# Fitting a minibinder to a bacterial Ig-like domain

This site on a bacterial Ig-like domain-containing protein posed an awkward chemical problem. Its strands and loops offered mostly small or polar side chains, several of them acidic, so a binder had to pay for displacing water with little hydrophobic surface to bury in return.

Target: MSCTITEENQAHVKKITFDWVSAADGTASGTTEGVYSGLVERLVTIPDATDAPDDNYNVVINDEDETDILMGAGAARDTASTEQVLASSLGCVANDKLSLAITGAGSGKAGRVIVYLK

Starting 73-residue minibinder: SIDFDAFSQGDVAYAAKALSQVDPRFKLNLQGDAGTKEGMIQQIKDFLENNPDAAAARDEAMRQLEAYRAAKS

In silico complex, binder last:
């Protein structure tokens, strides 16, 4: 299991990318080093082209109060598609690290989760 | 009644997501044990028991799940 996290900043938008690889139990996790504040403007989930996760895998991003800033919108991702979630379905974060949790992905699978904060 | 134990975790996740989209009062929690197959099933059962007027939403969510499963076969 691994989770490589990168951050890109442009003016008023931060792009946080989680490149995850699942463990044998179908889970992956990773926590940012930095803290963030803002509205979650967009969620993008991208199954790996070679080691795509099991269908309907779940994506959660927790704040430090253990609440899901995606508000459940990361449920049941389509392994055959890049999916995007509208801002109206997403939450926010205030001065907290972000922790990715992938479940139901299958063993040794990979993908990318991108969060845009404004 | 629906026997959710017969469905895979992915099928249950699909149904839970569909129910939350059809009836926004259902707030799907995926954290920790709540995000397991058993946890998602319990959330669906509790929601339907506490909201008898959600039967139409349940039926639509199950229709979507069955269509999905049929497309995968």

All structures and binding changes described here were computed predictions, not measurements. Each variant was made from the current lead, the best design up to that point, and all substitutions were in the binder.

## K17R

Binder Lys17, in helix 1, lay against target Ala75 and Ala76 and hydrogen-bonded to the Ala76 backbone, close to the like-charged Arg77. Relative to the starting design, K17R weakened the predicted interaction and was dropped. No reliable binding mode emerged. Since the charge was unchanged, the bulkier guanidinium group may have fitted poorly.

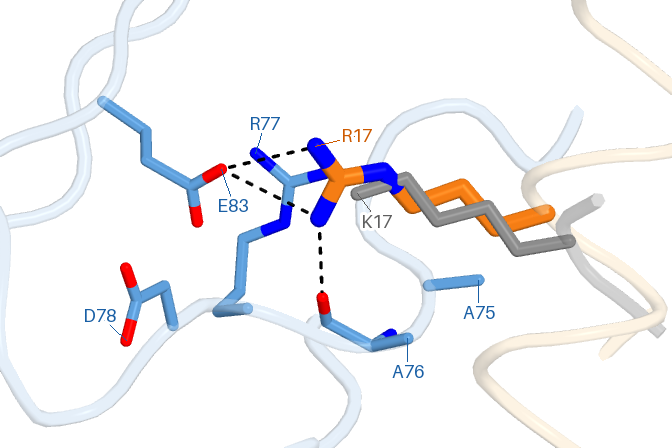
K17R near target Ala75, Ala76 and Arg77, with the old side chain gray, the new one orange and target residues blue. Only one of the repeated predictions is pictured each time, with dashes for its possible hydrogen bonds; the discussion ignores those that don't recur across predictions.

## L30E

Binder loop residue Leu30 rested on target Asn58, Val60 and Ala75. With L30E, the binder was expected to bind far worse, so leucine stayed. The complex could not be modelled confidently, plausibly because burying a carboxylate against valine and alanine is costly.

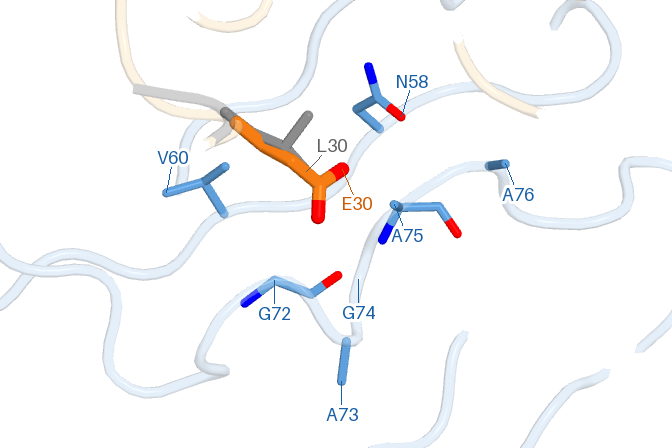
L30E laid onto the earlier design's pose, beside target Asn58, Val60 and Ala75.

## G10A

Binder Gly10, in helix 1, made a backbone hydrogen bond to target Asn56. The calculations indicated that G10A strongly disfavored complex formation, and it was discarded. The binder's placement became uncertain; even a methyl group may have obstructed this close approach.

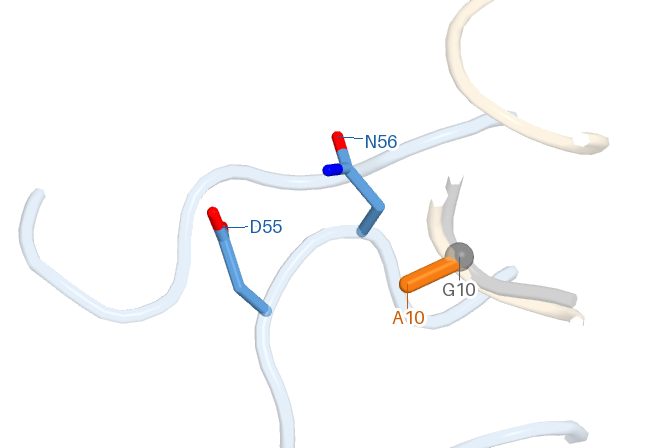
G10A beside target Asp55 and Asn56.

## Q31R

Binder loop residue Gln31 hydrogen-bonded to target Asn62 and the Glu66 backbone, and contacted Thr67 and Asp68. Q31R made the modelled interaction weaker than the current lead's and was not kept. No dependable contacts were available to explain this, but nearby acids were apparently not enough to make arginine useful.

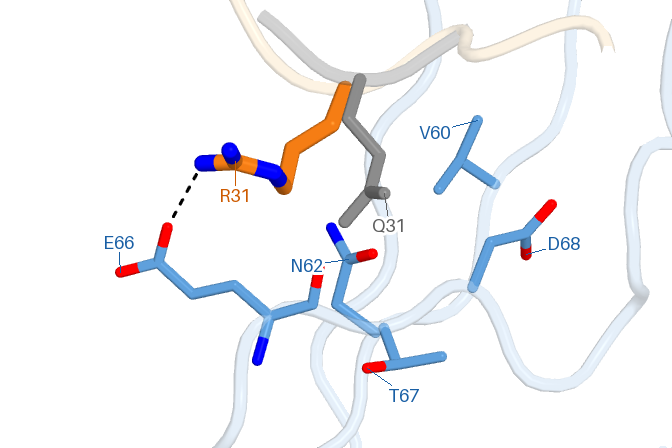
Q31R near target Asn62, Glu66 and Asp68.

## L28S

Binder loop residue Leu28 only grazed target Gly72 and Ala75. With L28S, the binder was predicted to bind worse, and leucine was retained. The docking was unresolved, though leucine may have helped shape the loop carrying binder Leu30.

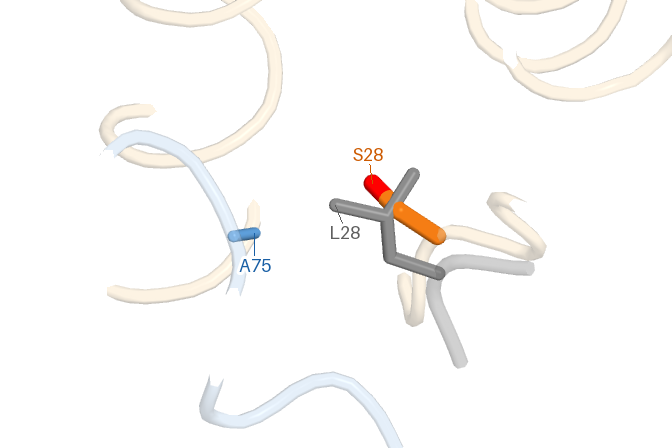
L28S near target Ala75.

## K17E

This substitution reversed the charge of binder Lys17, which contacted target Ala75 and Ala76 near Arg77. Computationally, K17E strongly disfavored the complex and was rejected. No trustworthy arrangement was found. Lysine's packing and hydrogen bond to the target backbone probably mattered more than any repulsion from Arg77.

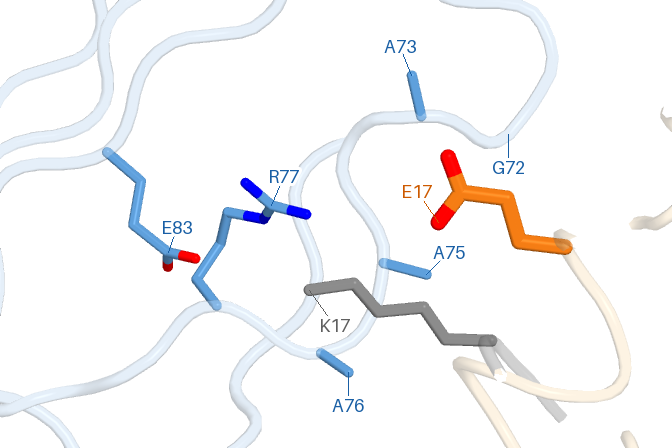
K17E near target Ala75, Ala76, Arg77 and Glu83.

## A13S, K27R and Q31A

Binder Ala13, in helix 1, lightly touched target Asn56, Asn58 and Ala76. In the binder's loop, Lys27 had no persistent target contact, while Gln31 hydrogen-bonded to target Asn62 and Glu66. Together, A13S, K27R and Q31A strengthened the predicted interaction, and this variant became the current lead.

Ser13 hydrogen-bonded to target Asn58 and lay against Ala76, Arg27 found no steady partner, and Ala31 only skimmed target Asn62 and Glu66. No single substitution could be credited, but the glutamine's hydrogen bonds appeared dispensable.

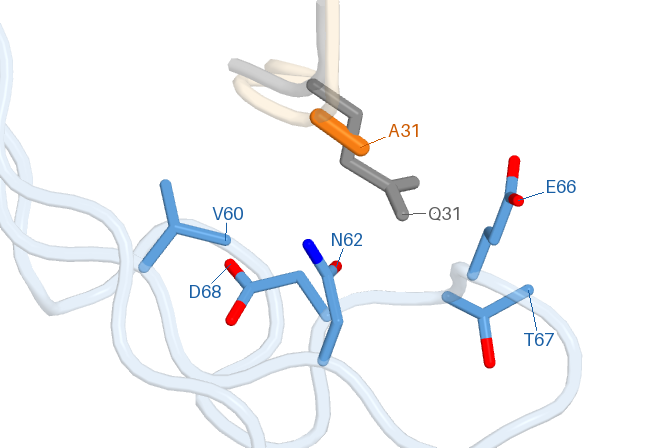
Q31A near target Asn62, Glu66 and Asp68.

## Q9N

Binder Gln9, in helix 1, brushed target Thr103 and Gly104. With Q9N, binding was expected to be worse, so glutamine stayed. Asn9 brushed only Gly104, while binder Ser13 gained a hydrogen bond to the target's Asn56 backbone. Lost reach may have mattered, but such faint contacts explained little.

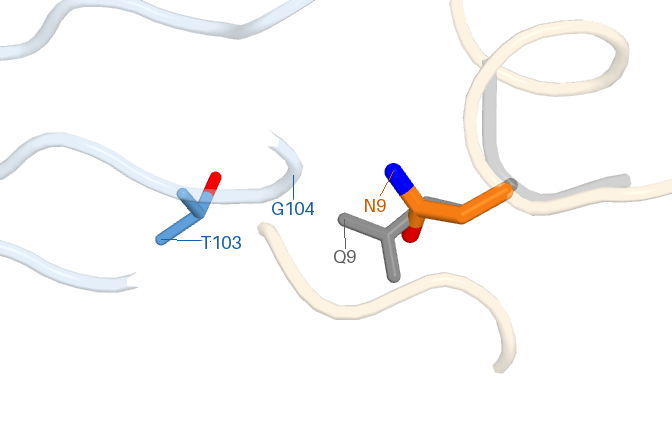
Q9N beside target Thr103 and Gly104.

## S13A

Binder Ser13 hydrogen-bonded to target Asn58 and contacted Ala76. The calculations indicated that reverting it with S13A favored complex formation, and this was carried forward. Ala13 kept the Ala76 contact without the hydrogen bond, suggesting that the hydroxyl had not repaid its desolvation. The current lead now differed from the start only by K27R and Q31A.

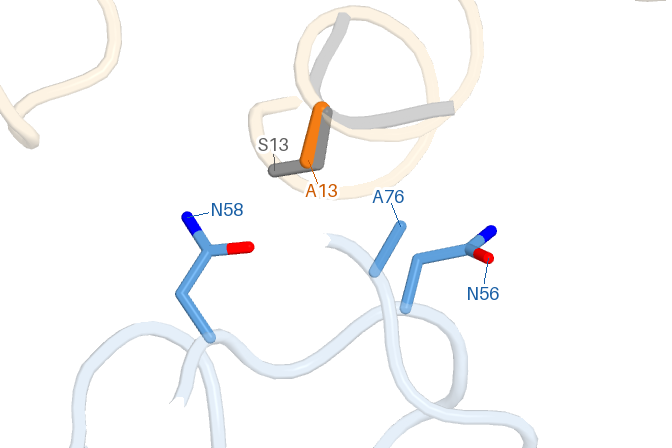
S13A near target Asn56, Asn58 and Ala76.

## G10P

Proline replaced binder Gly10, whose backbone bonded to target Asn56. Relative to the current lead, G10P greatly weakened the computed interaction and was dropped. The binder had no well-defined position. Like alanine, proline added bulk where there was probably no room, and it also lacked a backbone NH.

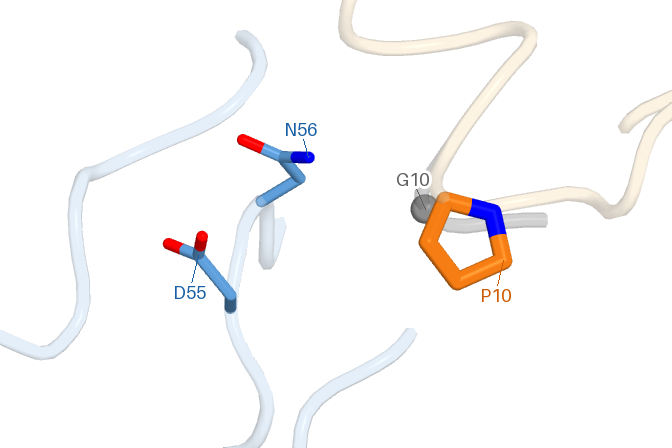
G10P beside target Asp55 and Asn56.

## F7M

Binder Phe7 sat in a loop without lasting target contact. With F7M, the binder was predicted to bind far better, making this variant the current lead.

Met7 made no lasting contact either. Instead, in helix 3, binder Lys72 gained salt bridges to target Asp55 and Asp78, while binder Tyr68 lost its hydrogen bond to target Asn56. The effect was presumably indirect, with altered internal packing presenting that helix better to the acidic loops.

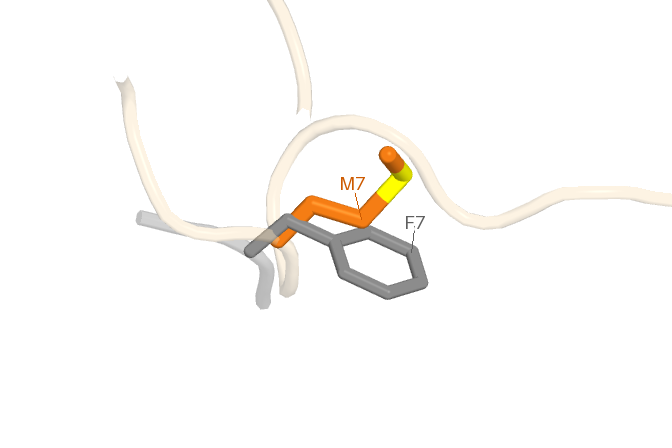
F7M, with no target residue close enough to be drawn.

## Q9R, L28V and L30Q

Binder Gln9 skimmed target Thr103 and Gly104, and binder Leu28 grazed target Met71, Gly72 and Ala75. Binder Leu30 covered target Asn58, Val60, Gly72 and Ala75. In the calculations, Q9R, L28V and L30Q together strongly disfavored association, and none was kept. The bound geometry was uncertain. A polar residue at position 30 was a plausible cause, given L30E, but the effects could not be separated.

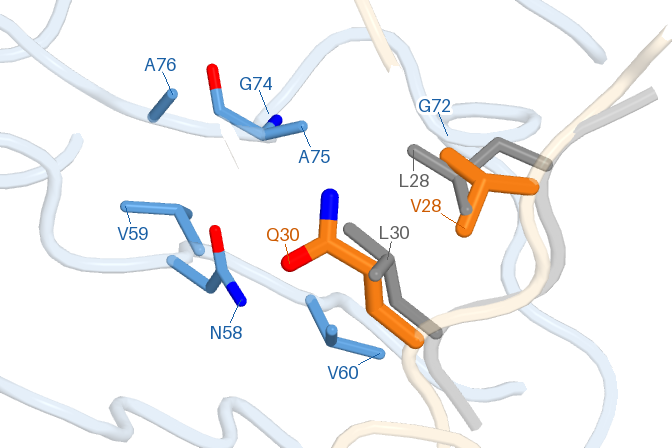
L30Q and L28V laid onto the earlier design's pose, near target Asn58, Val60, Gly72 and Ala75.

## A31V

Binder Ala31 made only glancing contact with target Val60, Asn62, Glu66 and Asp68. A31V strengthened the modelled interaction and joined the current lead. Val31 settled against target Asp68, binder Gly10 regained its backbone hydrogen bond to target Asn56, and binder Leu30 lost its packing against target Gly72. A compact, branched side chain probably filled space that alanine had left open.

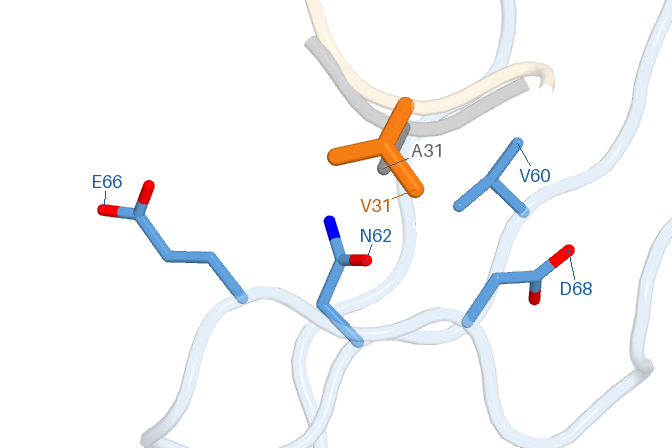
A31V near target Val60, Asn62, Glu66 and Asp68.

## L30M

Binder Leu30 sat on target Asn58, Val60 and Ala75. With L30M, the binder was expected to bind worse, so leucine remained. Met30 kept those contacts and also reached target Gly72, so lost contact was not the explanation. Flexible methionine may have cost more to hold in place than branched leucine.

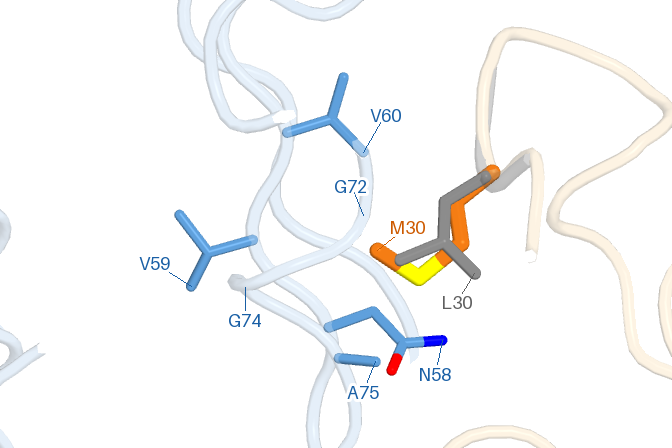
L30M beside target Asn58, Val60, Gly72 and Ala75.

## K17G

This substitution removed the binder's Lys17 side chain, which lay across target Ala75 and Ala76 and bonded to the latter's backbone. The calculations indicated that K17G strongly disfavored complex formation, and it was discarded. No convincing docking remained, probably because glycine gave up those contacts and may have loosened helix 1.

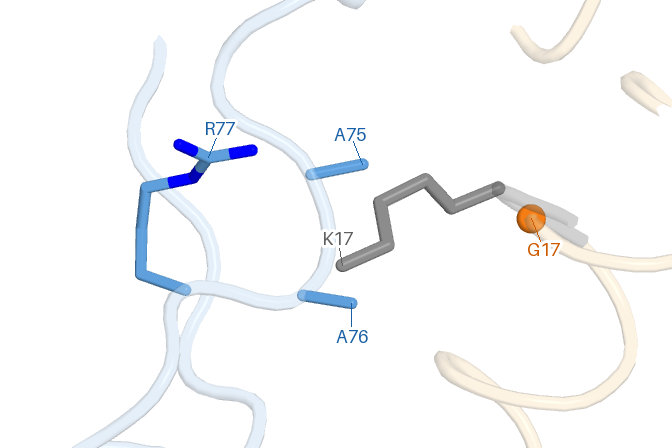
K17G near target Ala75, Ala76 and Arg77.

## K72E

Binder Lys72 formed salt bridges with target Asp55 and Asp78. Relative to the current lead, K72E made the predicted interaction far weaker and was rejected. Glu72 lost the bridges and sat near Asp55, most likely turning attraction into repulsion.

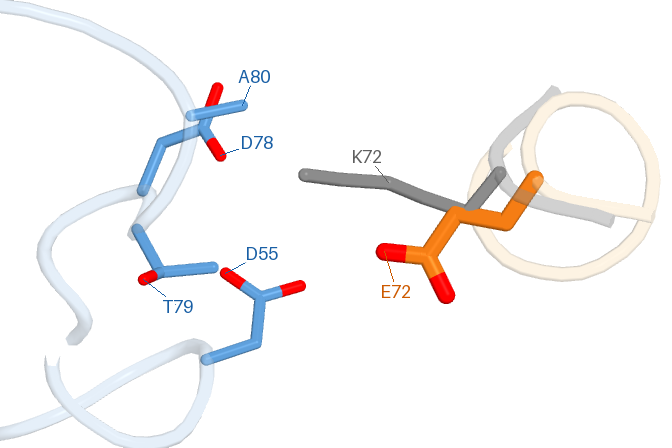
K72E near target Asp55 and Asp78.

## What the predictions favored

The best design was the A31V variant. It carried F7M, K27R and Q31V relative to the start and was predicted to bind far better, with a confidently modelled interface.

Final sequence: SIDFDAMSQGDVAYAAKALSQVDPRFRLNLVGDAGTKEGMIQQIKDFLENNPDAAAARDEAMRQLEAYRAAKS

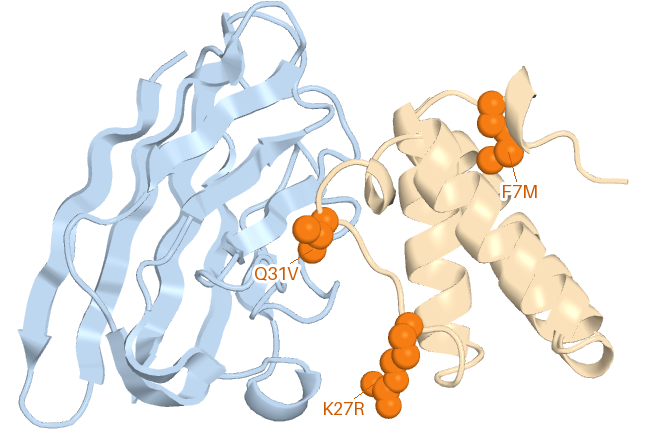
The whole final complex, with the target pale blue, the binder pale orange and side chains that differ from the start as orange spheres.

In helix 1, the predictions favored glycine at position 10 for a backbone approach to target Asn56, which binder Tyr14 also contacted. They preferred alanine at 13 against target Ala76, and lysine specifically at 17 across target Ala75 and Ala76. In the loop, they favored branched hydrophobic residues: leucine at 30 on target Asn58, Val60 and Ala75, and valine at 31 against target Asp68.

In helix 3, target Asp55 and Asp78 called for a positive charge at binder position 72, alongside hydrogen bonds from Tyr68, which, like Tyr14, was never varied. Outside the main contacts, binder Met7, Gln9 and Leu28 were worth keeping.

The predictions argued against bulk at 10, acids at 17, 30 or 72, and arginine at 17 or 31. Neither serine's added hydrogen bond at 13 nor methionine's longer reach at 30 improved predicted binding over a compact nonpolar side chain.